Shaping a nanobody against Xenorhabdus VapA

The target is VapA, a putative virulence associated protein from Xenorhabdus, possibly represented here by one domain. Its site combines an N-terminal strand, a hydrophobic patch and several positively charged side chains.

Target sequence: MIDAINENEIKVQALKVFSKEMQGKLEQNKLDEIYKKFLLGEKGYAYKSRPYITSYVFYTHVELAVSNGFIFIGHGNVVDSPGSGSYWGKLYAKDFDKLRANTDSFWYISDLTSGIFLFFDLNSTLLANFVGFGISSVLSSGTGYGSWSSVH

Starting nanobody sequence: QVQLVESGGGLVQAGGSLRLSCAASGFTTSIDATRWYRQAPGKEREWVAAIDSSNGETYYADSVKGRFTISRDNAKNTVYLQMNSLKPEDTAVYYCNVIVETEEDPYTEYWGQGTQVTVSA

Numbering runs sequentially along each chain, without an antibody scheme. Every structure and change in binding described here is computed, not measured.

At the start, the nanobody's CDR3 runs alongside target residues 3 to 7 and covers target W88 and F133. CDR1, CDR2 and the framework meet target R50, W88, L112, T113 and I135. Each step makes several replacements in the nanobody and is compared with the working design, the best so far.

Problem: How does E101F/E109Q, in CDR3, compare with the start?

Solution: It ranks far lower and is dropped. E101 forms a salt bridge with target K90, which phenylalanine cannot do, while E109 contacts target I5, T113 and F133. The variant has no reliably predicted position on VapA, so the lost charge pair is only a possible cause.

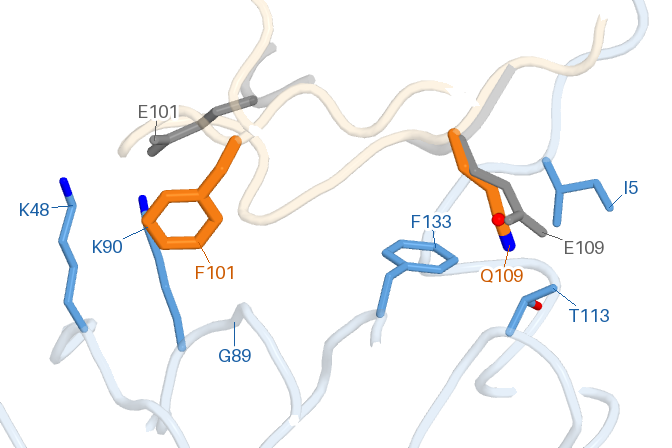
E109Q and E101F are overlaid on the earlier pose near target I5, K90 and F133, with old side chains gray, new ones orange and target residues blue. The close-ups each come from a single predicted structure, whose polar contacts are dashed; the description keeps to bonds found in a majority of the models.

Problem: What follows from Y59L/P106A/E109S, spanning CDR2 and CDR3?

Solution: This ranks far higher and becomes the working design. L59 still rests against target I135, and A106 against target E7. S109 keeps the backbone hydrogen bond to target I5 and contact with target F133, but gives up packing on I5 and the bond to target T113. Elsewhere, D32 and E57 gain salt bridges to target K48 and R50, respectively. Smaller side chains may let the nanobody settle better, though no single replacement can take the credit.

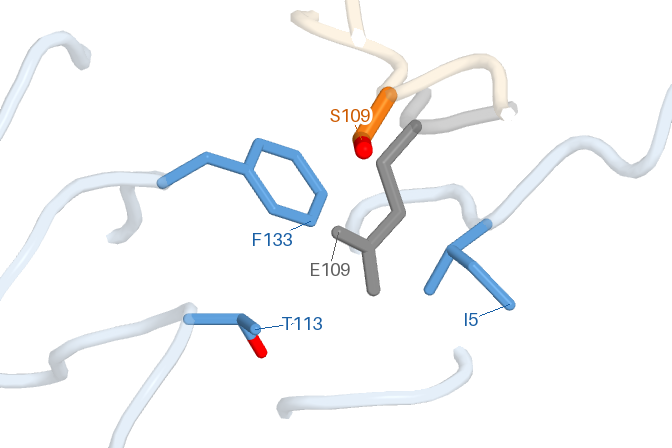
E109S is shown with target I5, T113 and F133.

Problem: Where does D52F/E57D/L59P, all in CDR2, rank?

Solution: Far lower, so it is discarded. In the working design, D52 and E57 pair with target R50, D52 hydrogen-bonds to target W88, and L59 touches target I135. The new contacts are uncertain, but removing one acid and shortening the other plausibly spoils the pairing, and proline may distort the backbone.

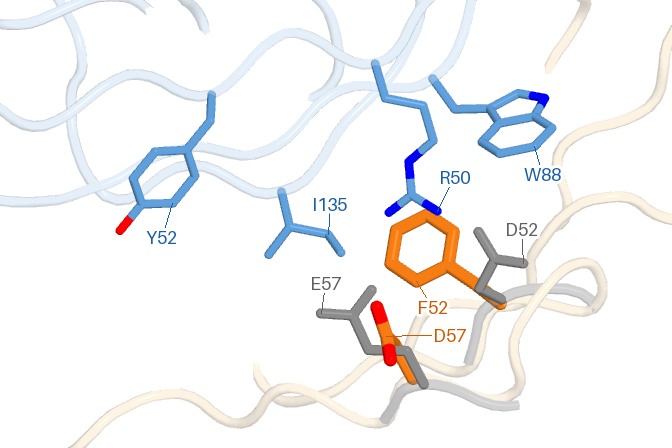
D52F and E57D appear beside target R50, Y52, W88 and I135.

Problem: What does F27W/I99L, in CDR1 and CDR3, do?

Solution: The variant ranks far lower and is set aside. Either residue at 27 only grazes target I2, and L99 lies against target W88 and F133 as I99 does. However, D32 loses its bridge to target K48, and Y107 its contact with target K90. Leucine's different branching may shift the neighboring loops, although W27 could contribute.

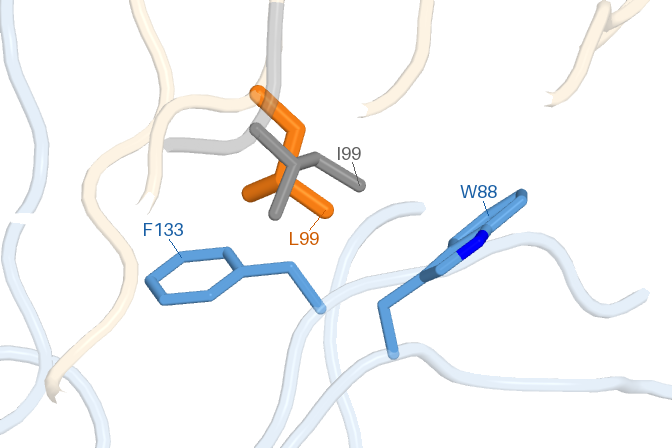
I99L is drawn with target W88 and F133.

Problem: How does R35M/D105S, in CDR1 and CDR3, fare?

Solution: It ranks higher, and both replacements are kept. M35 gives up arginine's hydrogen bonds to the backbone of target T113 and G134 but still touches target I135. S105 preserves a backbone hydrogen bond to target K90. In the framework, W47 gains packing against target L112 while Y37 loses its hydrogen bond there. An uncharged residue at 35 may suit these hydrophobic surroundings better.

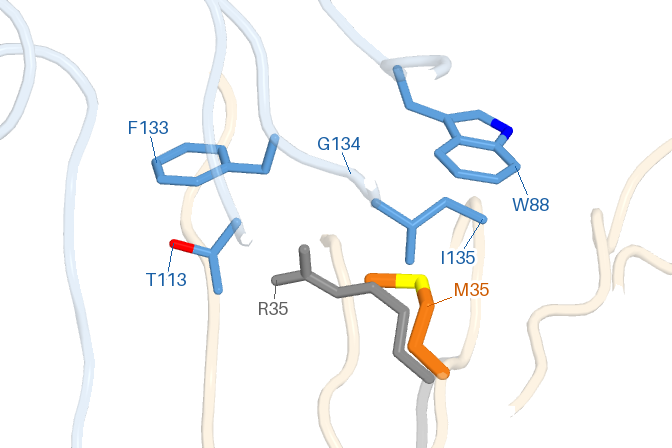
R35M is shown among target W88, T113, F133, G134 and I135.

Problem: What happens with L59Y/S105D/S109E, which restores three starting residues?

Solution: The result ranks lower, and the working design stands. Y59 keeps contact with target I135 and adds target Y52 and W88, while E109 regains packing on target I5. But D105 now scarcely reaches target K90, and E57 loses its bonds to target R50 and Y52. These polar losses may outweigh the added packing.

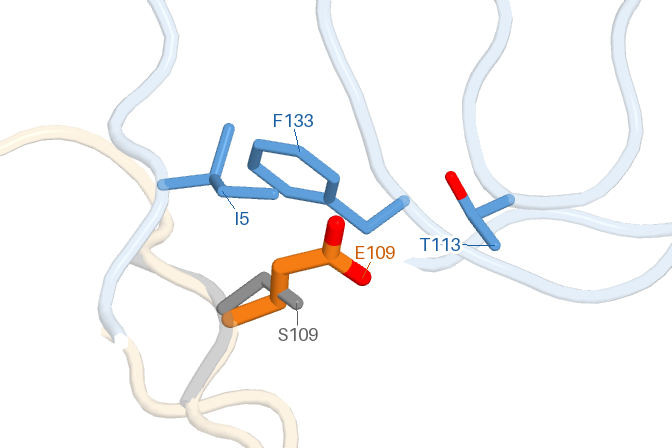
S109E appears with target I5, T113 and F133.

Problem: How does A50D/Y107W, in CDR2 and CDR3, compare?

Solution: It ranks far lower and is dropped, with no dependable model of the complex. A50 lies just at the edge of target W88 and I135, where a charge may be costly to bury. Y107 fits against target W88, G89, K90 and F133, where tryptophan may be too bulky.

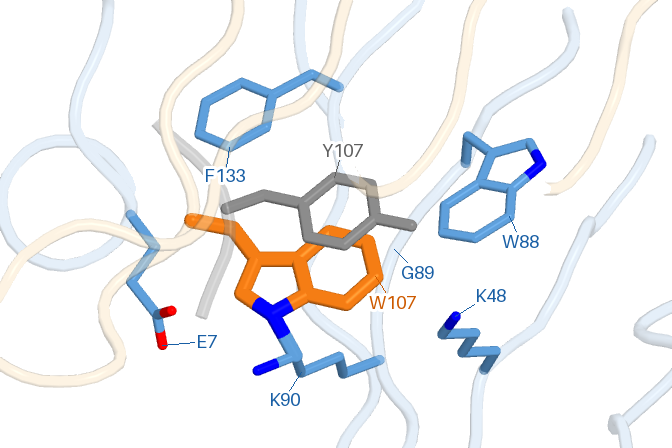
Y107W is drawn near target E7, W88, G89, K90 and F133.

Problem: What comes of L59N/Y110W, in CDR2 and CDR3?

Solution: This pair ranks lower and is not kept. Polar N59 loses leucine's steady contact with target I135, whereas W110 covers target I2 and A4 just as tyrosine does. Nanobody V2, W47 and E57 also lose contacts with target I2, L112 and Y52, respectively. Reduced hydrophobic packing is a plausible cause.

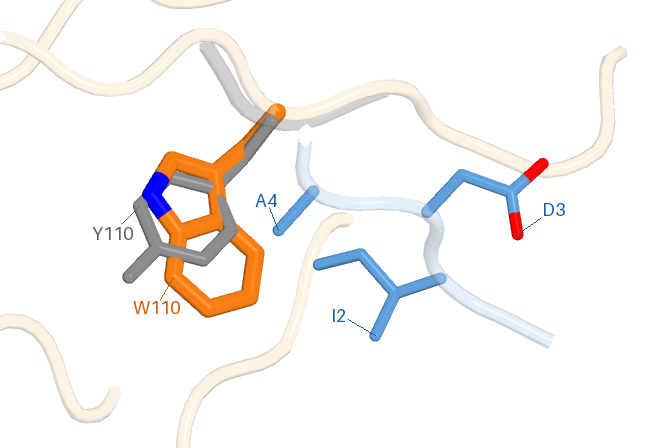
Y110W is shown beside target I2, D3 and A4.

Problem: Where does M35P/T108I, in CDR1 and CDR3, place the nanobody?

Solution: It ranks higher, giving a new working design. P35 touches target I135 as methionine does, and I108, like threonine, only brushes target A4, I5, N6 and F133. The contacts do not explain the gain; proline's restriction of the backbone is one possibility.

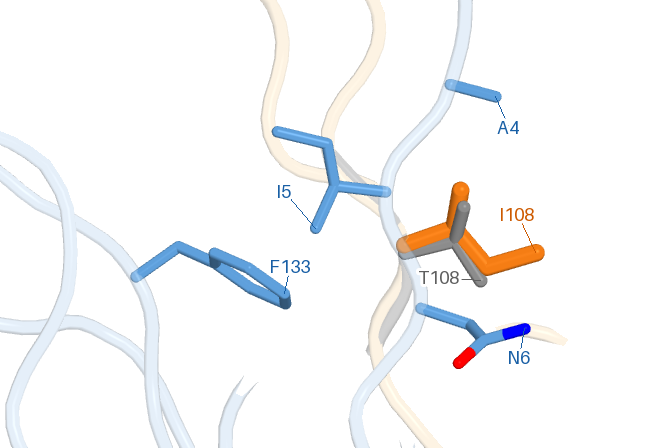
T108I appears alongside target A4, I5, N6 and F133.

Problem: What is the effect of A106M/Y107Q in CDR3?

Solution: The rank is about the same, so the working design stays. M106 reaches target N6 as well as E7. Q107 retains packing on target G89 and F133 and adds hydrogen bonds to the backbone of target E7 and W88, but positions 105 and 107 both lose contact with target K90. Gains and losses seem to balance, suggesting that an aromatic ring is not essential here.

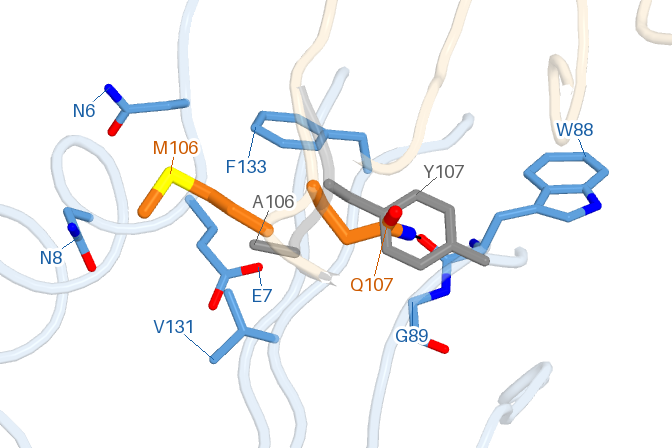
Y107Q and A106M are drawn with target N6, E7, W88, G89 and F133.

Problem: How does D52F/I99L, in CDR2 and CDR3, turn out?

Solution: It ranks far lower and is discarded. Phenylalanine cannot supply D52's salt bridge to target R50 or hydrogen bond to target W88, and leucine reshapes the side chain facing target W88 and F133. Either could matter, but the complex is too uncertain to read new contacts.

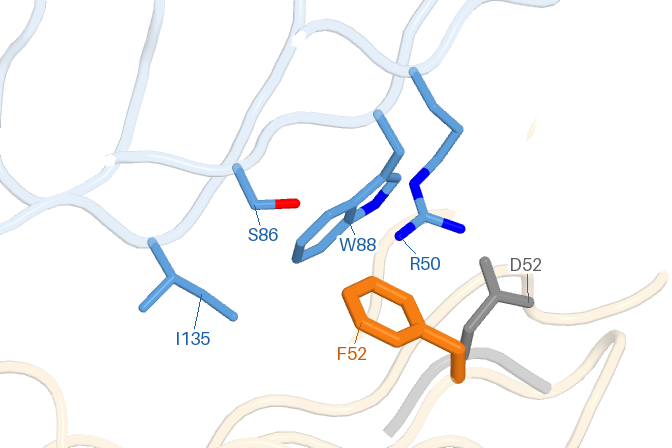
D52F is shown near target R50, S86, W88 and I135.

Problem: What does I108L/S109Y/Y110N, three neighbors in CDR3, bring?

Solution: It ranks about level and is not adopted. The strand shifts its pairing by one residue: L108 takes over S109's backbone bond to target I5 and contact with target F133, Y109 takes Y110's place against target A4, and N110 pairs with the backbone of target D3. Other contacts come and go, including a lost one between P35 and target I135. Preserved backbone pairing may explain the tolerance.

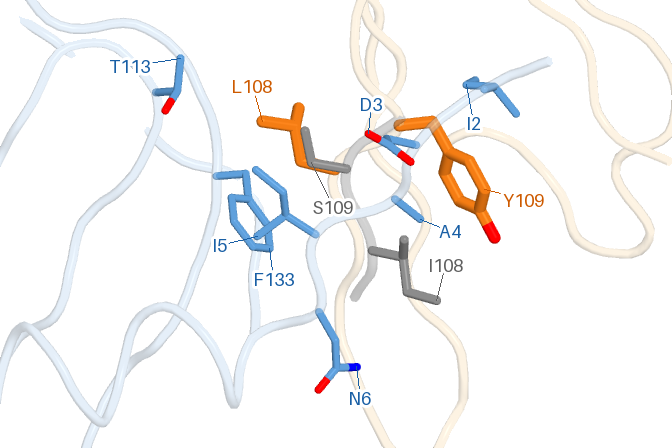
I108L and S109Y appear with target I2 through N6, T113 and F133.

Problem: How does D52N/I108T/S109E, across CDR2 and CDR3, rank?

Solution: Far lower, and it is dropped without a trustworthy predicted arrangement. Asparagine resembles D52 in shape but lacks the charge that complements target R50. That loss may matter, although T108 and E109, beside the target's N-terminal strand, also undo replacements from favorable steps.

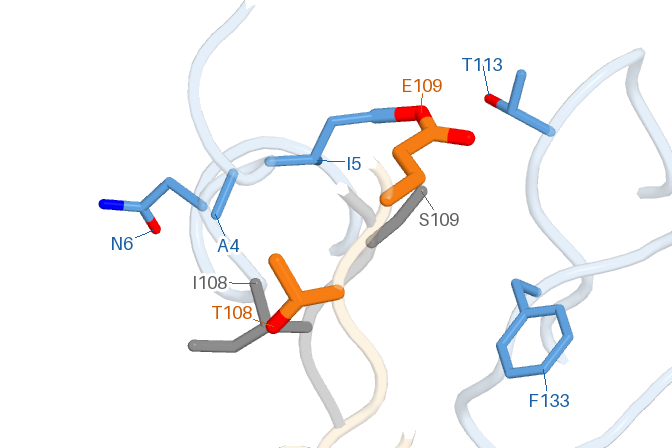
S109E and I108T are shown beside target A4, I5, N6, T113 and F133.

Problem: What results from D32P/Y107G/S109R, in CDR1 and CDR3?

Solution: The variant ranks far lower and is left behind. Proline removes the acid paired with target K48, glycine removes the ring against target G89, K90 and F133, and arginine brings bulk and charge near target F133. Any could be responsible, and the variant cannot be placed with confidence.

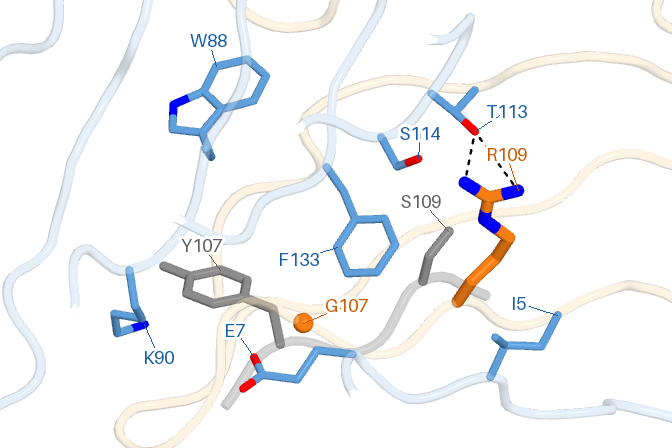
Y107G and S109R are drawn among target I5, E7, W88, K90 and F133.

Problem: Where does E57A/I99L, in CDR2 and CDR3, land?

Solution: This step ranks far lower, leaving the working design in place. Alanine loses E57's salt bridge to target R50 and hydrogen bond to target Y52. L99 still meets target W88 and F133, while W47 loses contact with target L112. The missing polar bonds are a likely cost, and leucine's shape may add to it.

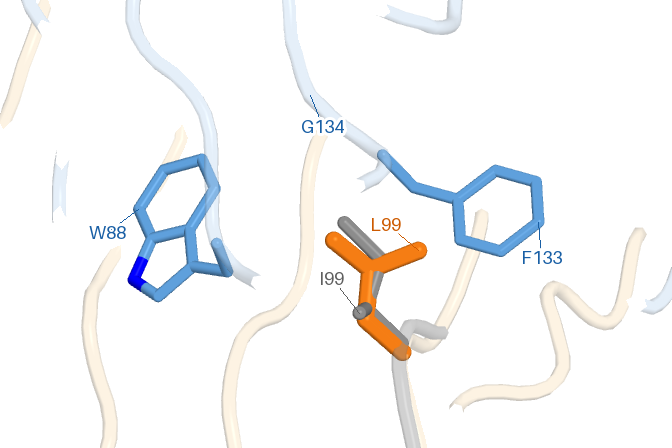
I99L appears next to target W88, F133 and G134.

Problem: How does D52S/I99L/S109E, in the same two loops, fare?

Solution: It ranks far lower and is rejected. Serine cannot reproduce D52's charge pairing with target R50, and the other replacements alter two side chains touching target F133. With no reliable complex predicted, these remain suspected causes.

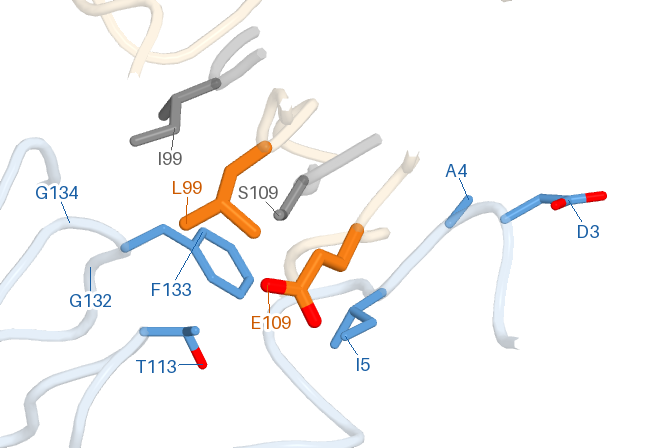
I99L and S109E are overlaid on the earlier pose near target I5, T113 and F133.

Problem: What happens with E57I/Y110F, in CDR2 and CDR3?

Solution: The pair ranks far lower and is not carried forward. I57 makes no lasting contact, forfeiting glutamate's bonds to target R50 and Y52. F110 keeps contact with target A4 and adds target I2, so position 57 seems the likelier cause.

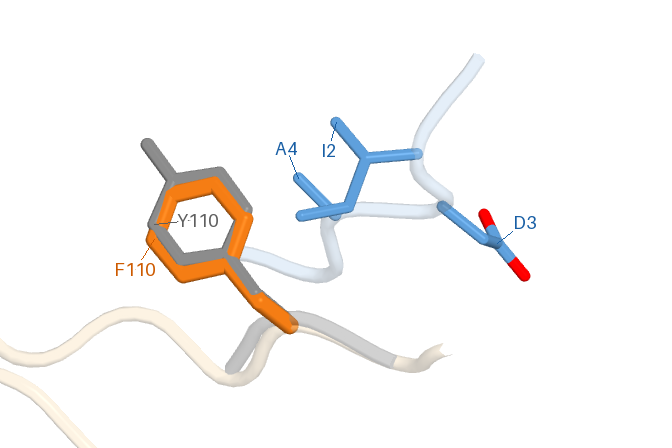
Y110F is shown with target I2, D3 and A4.

The best design overall carries R35P/Y59L/D105S/P106A/T108I/E109S and ranks far higher than the start in predicted binding, with a confidently modelled interface.

Final nanobody sequence: QVQLVESGGGLVQAGGSLRLSCAASGFTTSIDATPWYRQAPGKEREWVAAIDSSNGETLYADSVKGRFTISRDNAKNTVYLQMNSLKPEDTAVYYCNVIVETEESAYISYWGQGTQVTVSA

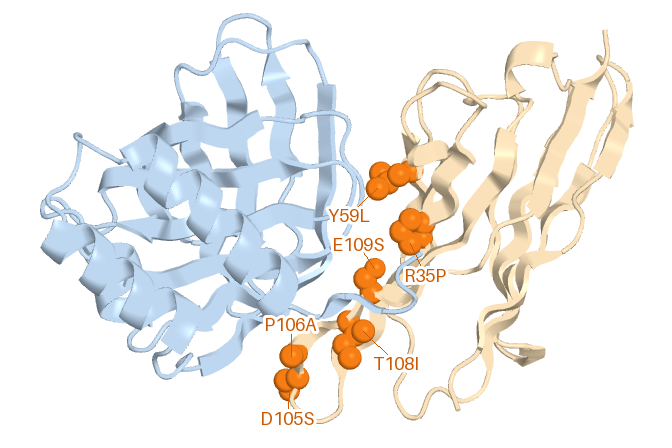
The whole final complex shows the target in pale blue and the nanobody in pale orange, with side chains that differ from the start as orange spheres.

Because replacements always come in groups, preferences at single positions are inferences. The predictions favor acids facing the target's basic residues: D52 and E57 at target R50, D32 at target K48, and E101 at target K48 and K90. Every variant that alters one of these ranks far lower. Over the hydrophobic patch they favor I99 against target W88 and F133, and nonpolar P35 and L59 against target I135, supported by framework Y37 and W47.

Along the target's N-terminal strand, the predictions favor backbone pairing, supplied by a small S109 and framework W111, although side chains at 108 to 110 can vary when the pairing shifts. Tyrosine or glutamine at 107 can cover target G89 and F133. The predictions argue against leucine at 99 and, more tentatively, against a charge at 35, 50 or 109, glycine or tryptophan at 107, and asparagine or proline at 59.